Interviewer: The binder covers a largely helical patch, edged by loops, on an HAD family hydrolase from Actinomycetes.

The target's sequence is: MAENRAVFFDIGDTLASPVFEAGLVARLAVYPFVPDVMARLRAAGGDDVELAVGLISNTGHATAAMMNDLLSESGLQALVDTDLCLFSSVEGLDKSQPAFFELARDRADVSAASCVFVGEDAAERAIAASVGFRVSPHPLHVLHLVETERSTNPHV

The starting minibinder, 83 residues long, is: MSSSLLKERTTEITEEEAEELIETLEDYAENDDYEGYVEVEDPDVLLFIALKEEDEDGEIVDAKIIYKDENGKYKLRVMIYEN

In silico complex, binder last:
Amino acid sequence: MAENRAVFFDIGDTLASPVFEAGLVARLAVYPFVPDVMARLRAAGGDDVELAVGLISNTGHATAAMMNDLLSESGLQALVDTDLCLFSSVEGLDKSQPAFFELARDRADVSAASCVFVGEDAAERAIAASVGFRVSPHPLHVLHLVETERSTNPHV
Amino acid sequence: MSSSLLKERTTEITEEEAEELIETLEDYAENDDYEGYVEVEDPDVLLFIALKEEDEDGEIVDAKIIYKDENGKYKLRVMIYEN
Repeated sequence: MAENRAVFFDIGDTLASPVFEAGLVARLAVYPFVPDVMARLRAAGGDDVELAVGLISNTGHATAAMMNDLLSESGLQALVDTDLCLFSSVEGLDKSQPAFFELARDRADVSAASCVFVGEDAAERAIAASVGFRVSPHPLHVLHLVETERSTNPHV
Repeated sequence: MSSSLLKERTTEITEEEAEELIETLEDYAENDDYEGYVEVEDPDVLLFIALKEEDEDGEIVDAKIIYKDENGKYKLRVMIYEN
């Protein structure tokens, strides 16, 4: 029986370009392919294995309310699981710490091997991997992994 | 929105074709415009490369994935976003 899975995305330079005003992120310019990727990730999860989609991001001093506004205005809020969005400014950890990825795993309530971290920063991917996460540099790469793994049935 | 603007094609290629293409695309991966990897933390993916999204519209994505499928066949998957 296959375990549920969770995919955690970085935001900046992975799903969106942040737009800054006065040193603060004023809006997120989501890459136009992202909604299609998210829809296909959800479809690849199937009926008998859930695929949760979350965020894990270093967010400076942004409050939870500021992050919720940014996600809503960009359209990302509708694409992700709200309970699996981890922001460093809210959680008190950042992606330089293995504990941040452990917290993400615990919130998804699955093993580290069933979690994927998607982000362009190789150092952050190495830290996620040190916790046992699978890693991916790009949303189209993780889409490929998920889609091809569904076709290779994980049974014995 | 049910219609996907992300289009793709997958083509079976030979091992020799895969090796030649990987060498070619690795040179492109050193370009600032591309995000290219050899053996990207996934044992079945031999190369992933994508055009960096820096346009104000983000209109064009061109990603190529060279991989071995579950039957050991070499595949080239091309993904293109069309506005």

How do they meet?

Designer: Mostly through the binder's strands. Binder Phe48 rests against target His138, Leu140 and His141, while binder Ile65, Tyr67 and Arg77 gather around target His144. The binder's N-terminal stretch meets target Asp36 and Arg40. All structures and binding outcomes here are computed predictions, not experimental measurements. Each variant is built from the best binder so far, the baseline, and compared with it.

Interviewer: What does I65L+Y81I do?

Designer: It is predicted to weaken binding. Leu65 still touches target His144 and Ile81 still touches target Phe33, but Tyr81's packing and hydrogen bond to the backbone of target Pro32 disappear. Isoleucine's lack of a hydroxyl may matter, though neither replacement is isolated.

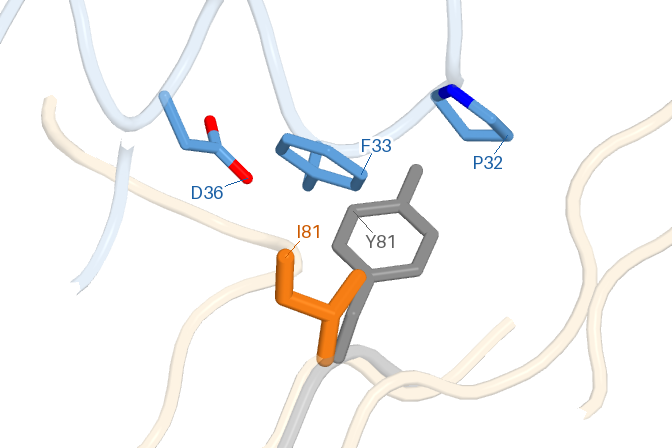
Y81I beside target Pro32, Phe33 and Asp36, with the old side chain gray, the new one orange and target residues blue. Each close-up shows one of several predicted models, with close polar atoms joined by dashes; the description keeps to bonds found in a majority of the models.

Interviewer: And E53F+Y67R?

Designer: That pair is predicted to impair binding severely. Glu53 has no regular partner, whereas Tyr67 lies against target His144. The variant cannot be placed reliably, so its contacts are unknown.

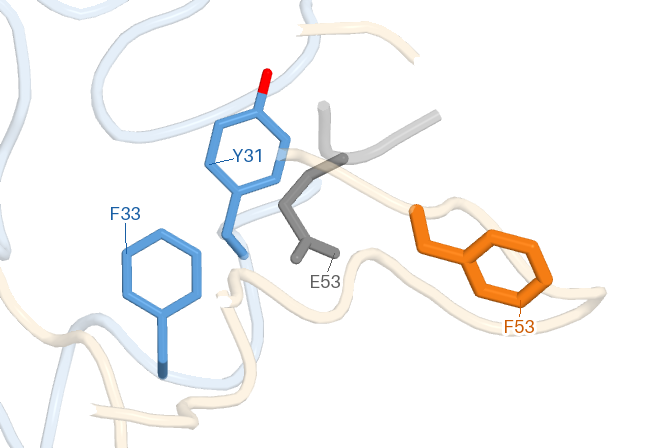
E53F superimposed on the baseline pose, near target Tyr31 and Phe33.

Interviewer: What about F48N+Y67V?

Designer: It is predicted to weaken binding. The binder sits differently, and neither new side chain holds onto the target. Both are probably too small to replace the rings covering the target's histidines and Leu140.

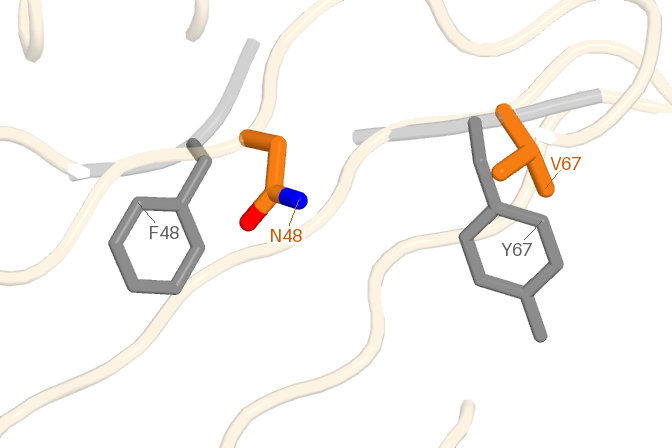
F48N+Y67V, with the baseline overlaid on the variant's pose.

Interviewer: How does D44N fare?

Designer: This replacement is predicted to impair binding. The binder adopts another pose, yet neither Asp44 nor Asn44 consistently touches the target, so the contacts leave this unexplained.

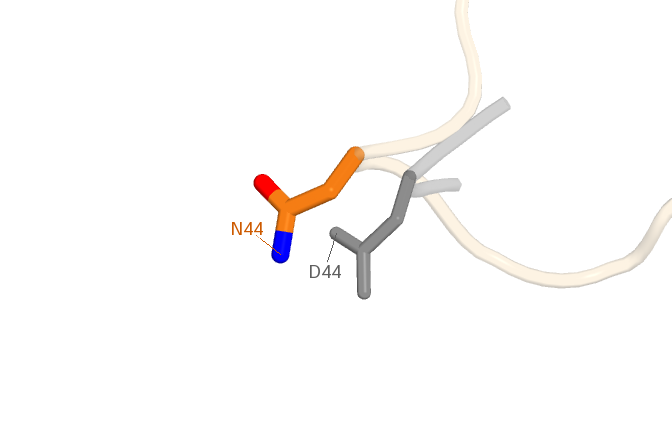
D44N, with the baseline overlaid on the variant's pose.

Interviewer: And R77H+Y81H?

Designer: Together they are predicted to weaken binding greatly, leaving no dependable pose. In the baseline, Arg77 hydrogen-bonds to target His144 and forms a salt bridge with target Glu147, while Tyr81 bonds to target Pro32. Histidine, shorter and mostly neutral, may serve neither role.

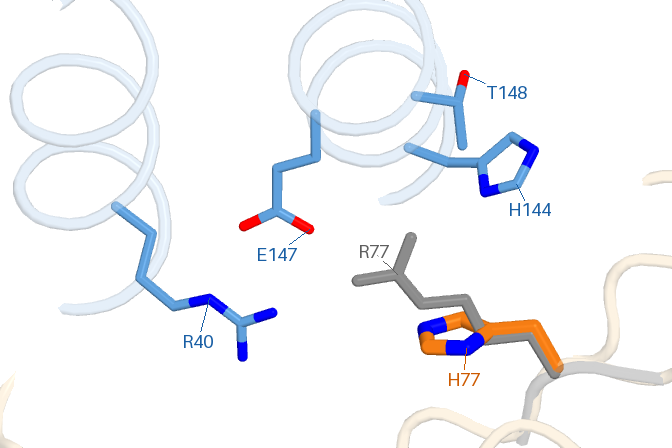
R77H superimposed on the baseline pose, near target Arg40, His144 and Glu147.

Interviewer: What happens with Y67A alone?

Designer: It is predicted to impair binding severely. Alanine removes the ring lying against target His144, and the binder's placement becomes uncertain. This suggests that losing Tyr67 also contributes in the earlier arginine and valine variants.

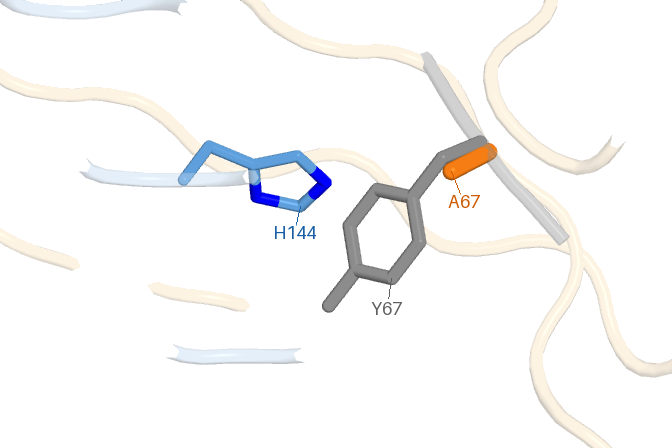
Y67A superimposed on the baseline pose, beside target His144.

Interviewer: What about E8W+E41Q?

Designer: These are predicted to weaken binding sharply. Glu8 forms a salt bridge with target Arg40, and Glu41 touches target Val135. Tryptophan cannot supply that bridge, but with paired replacements and no trustworthy pose, the cause stays open.

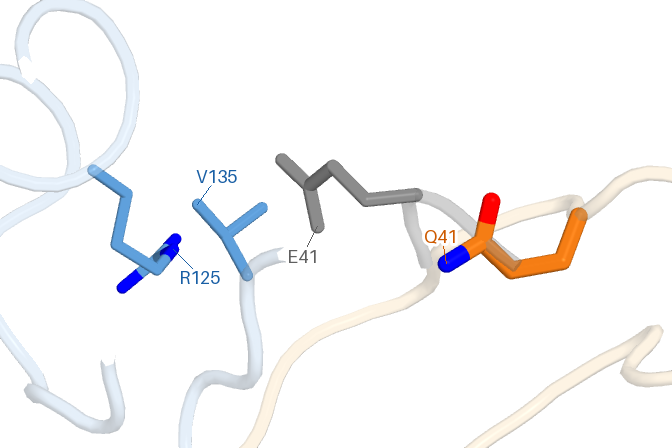
E41Q superimposed on the baseline pose, near target Arg125 and Val135.

Interviewer: And M79F?

Designer: It is predicted to strengthen binding. Met79, on the fifth strand, touches target Leu140; Phe79 reaches target Leu143 as well. The broader hydrophobic ring seems to cover these leucines better, even though binder Leu5 loses its backbone hydrogen bond to target Asp36. M79F enters the baseline.

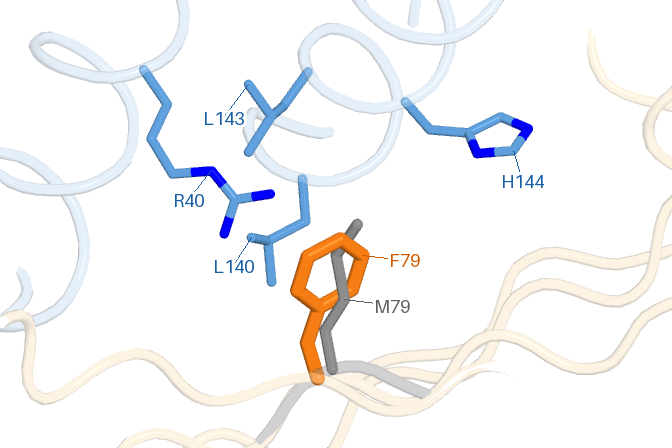
M79F among target Arg40, Leu140, Leu143 and His144.

Interviewer: What does E35Q+A63Q do?

Designer: It is predicted to impair binding greatly. Gln35 removes a negative charge near target Glu120, and Gln63 presses on target Leu140, which Ala63 only grazes. The binder shifts, and despite new contacts elsewhere, its Leu6 no longer packs against target Asp36 and Leu140. A larger, polar side chain may crowd this hydrophobic spot.

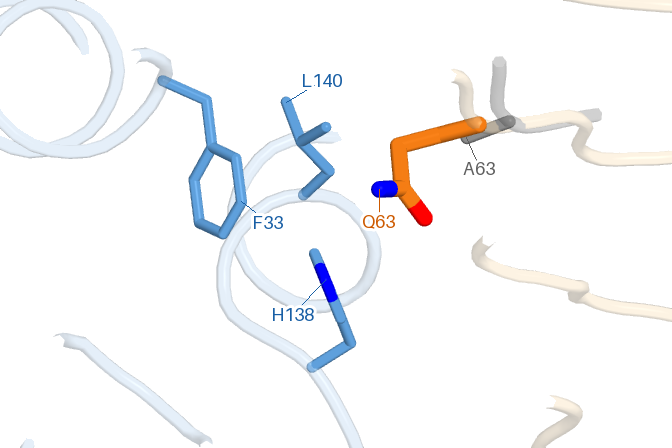
A63Q near target Phe33, His138 and Leu140.

Interviewer: How about L6H?

Designer: That is predicted to weaken binding. Leu6, on the first strand, nestles against target Asp36 and Leu140; His6 finds no lasting partner, and the pose changes. A polar ring probably suits that leucine surface less well.

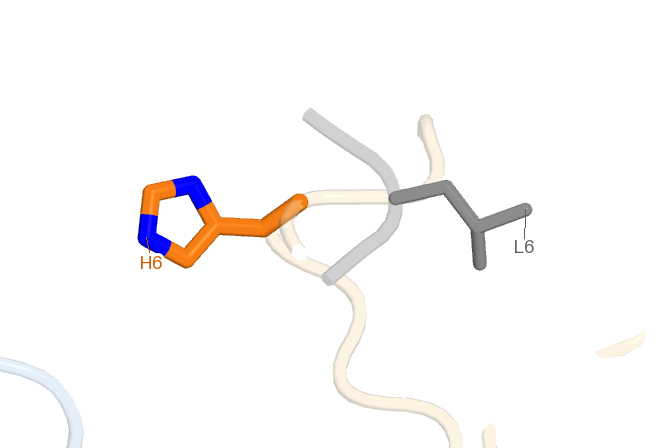
L6H, with the baseline overlaid on the variant's pose.

Interviewer: And G36L?

Designer: Predicted binding is essentially unchanged. Neither glycine nor leucine at this second-strand position engages the target, and the baseline keeps Gly36.

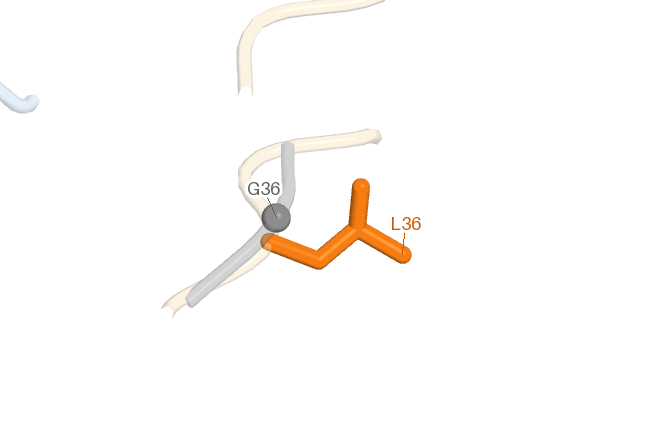
A close view of G36L.

Interviewer: What comes of E8W+E56F?

Designer: The pair is predicted to weaken binding substantially. The binder docks differently, and Trp8 offers no steady contact in place of the bridge to target Arg40. Loop position 56 has no regular partner before or after. Both variants containing Trp8 fare badly, which implicates it without isolating it.

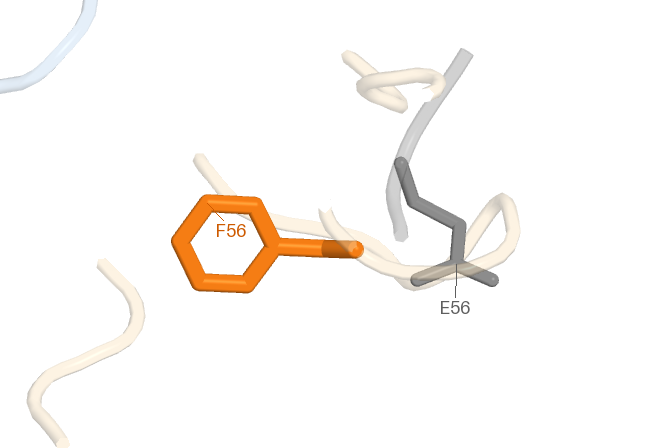
E56F, with the baseline overlaid on the variant's pose.

Interviewer: What about L5K?

Designer: It is predicted to leave binding about the same. Leu5 only brushes target Asp36, while in the variant both Lys5 and Leu6 make backbone hydrogen bonds to it, and binder Glu53 leaves target Tyr31. Backbone bonds need no particular side chain, which may explain the tolerance. Leu5 stays.

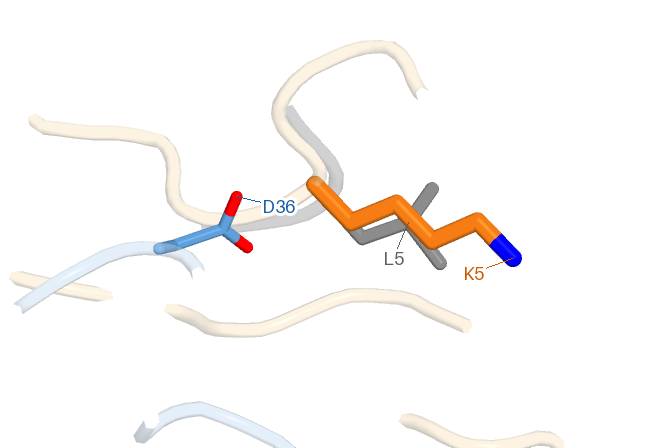
L5K beside target Asp36.

Interviewer: And V61W+I65H?

Designer: These fourth-strand replacements are predicted to impair binding severely. In an altered pose, position 61 trades target Phe33 for target Tyr31 and Pro32, and position 65 loses target His144. Tryptophan's bulk, histidine's polarity or both could be responsible.

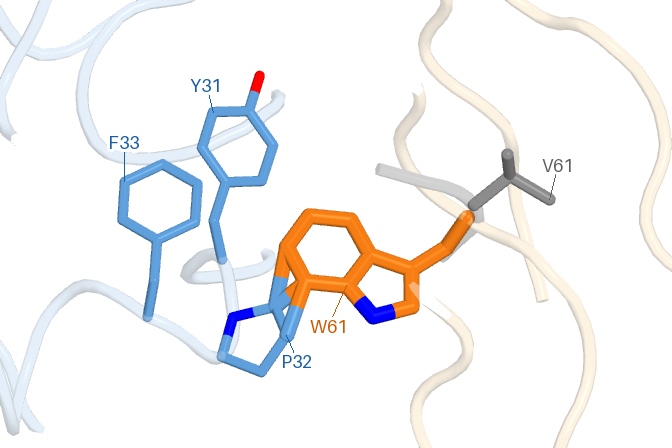
V61W near target Tyr31, Pro32 and Phe33, with the baseline overlaid on the variant's pose.

Interviewer: How does F79Y fare?

Designer: It is predicted to weaken binding. Tyr79 keeps both leucine contacts and adds hydrogen bonds to target Glu147 and the backbone of target His144, but binder Arg77 loses its salt bridge to that glutamate. The hydroxyl may compete with the arginine or be costly to bury, so extra hydrogen bonds need not help.

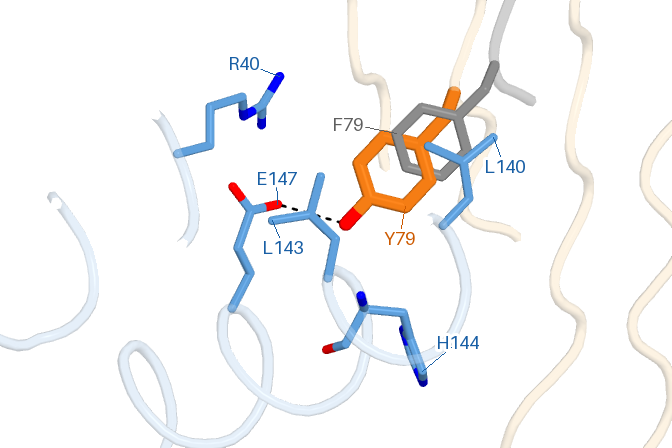
F79Y among target Leu140, Leu143, His144 and Glu147.

Interviewer: What about E8D+A50V?

Designer: This pair is predicted to improve binding. Asp8 preserves the bridge to target Arg40 and remains near the like-charged target Glu147. Val50, like alanine, touches target His138. Binder Leu5 and Leu6 gain backbone hydrogen bonds to target Asp36, and binder Asp42 gains a hydrogen bond to target His141. A shorter acid and a fuller hydrophobic side chain may seat the binder better, though their contributions cannot be separated. Both join the baseline.

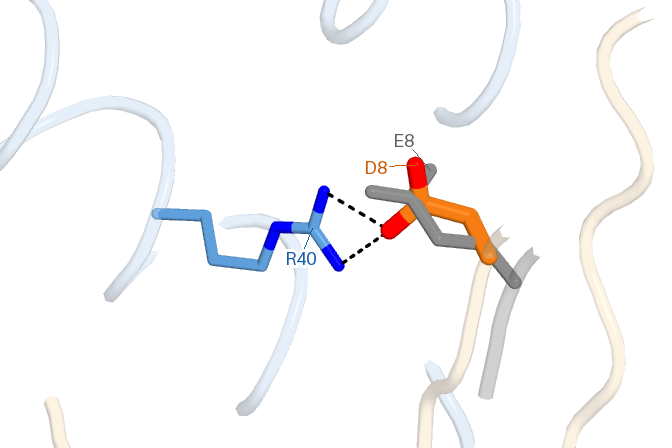
E8D beside target Arg40.

Interviewer: And F48Q+V61L?

Designer: They are predicted to weaken binding greatly. The pose changes, position 48 loses target His138, Leu140 and His141, and position 61 loses target Phe33. As with Asn48, an amide seems a poor substitute for the ring, although both come with a second replacement.

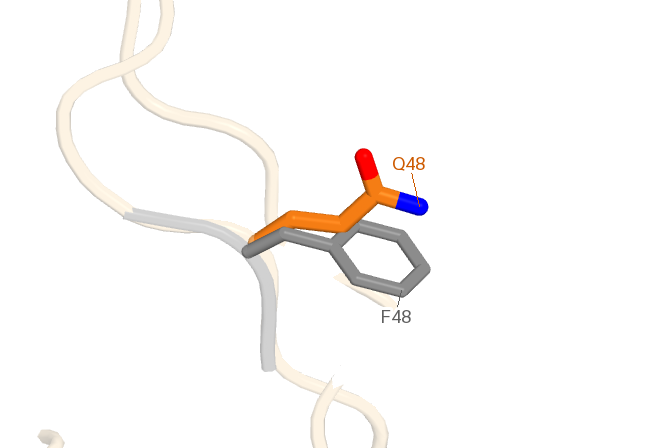
F48Q, with the baseline overlaid on the variant's pose.

Interviewer: What does E70K do?

Designer: It makes no appreciable difference to predicted binding. Either side chain touches target Thr152 from a binder loop, so the sign of the charge seems unimportant there. The baseline retains Glu70.

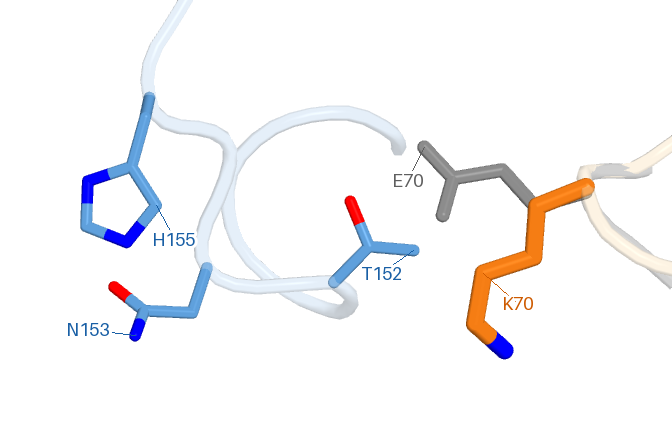
E70K near target Thr152, Asn153 and His155.

Interviewer: Which design comes out best overall?

Designer: The one carrying E8D+A50V+M79F, which is predicted to improve binding greatly over the start and has a confidently modelled interface.

Its sequence is: MSSSLLKDRTTEITEEEAEELIETLEDYAENDDYEGYVEVEDPDVLLFIVLKEEDEDGEIVDAKIIYKDENGKYKLRVFIYEN

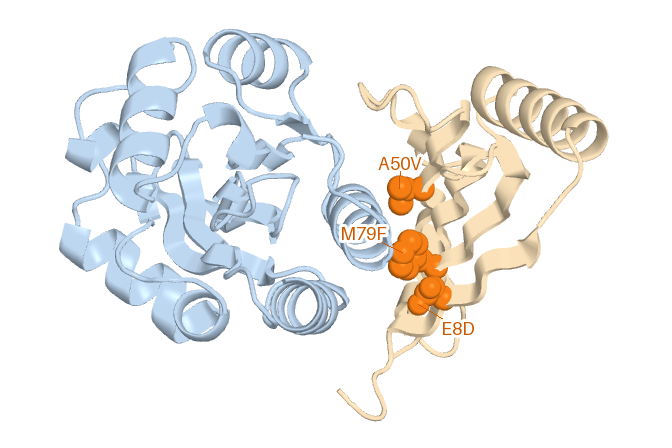
The whole final complex, with the target pale blue, the binder pale orange and side chains that differ from the start as orange spheres.

Interviewer: What does this target want from a binder?

Designer: The predictions favor hydrophobic and aromatic side chains over its leucines and histidines. Single replacements support binder Phe79 against target Leu140 and Leu143, binder Tyr67 against target His144, and binder Leu6 against target Asp36 and Leu140.

Paired replacements give less direct support to binder Phe48 and Val50 around target His138, binder Val61 at target Phe33, and binder Ile65 at target His144. They also favor an acid at binder position 8 facing target Arg40, binder Arg77 bridging to target Glu147, and binder Tyr81 bonding to the backbone of target Pro32.

The predictions argue against stripping away the interface rings, putting polar groups against the target's leucines, or trading a salt bridge for bulk or extra hydrogen bonds. Binder positions 5, 36 and 70 tolerate the replacements tried, but binder Asp44 shows that a residue without a steady target contact is not always free to change.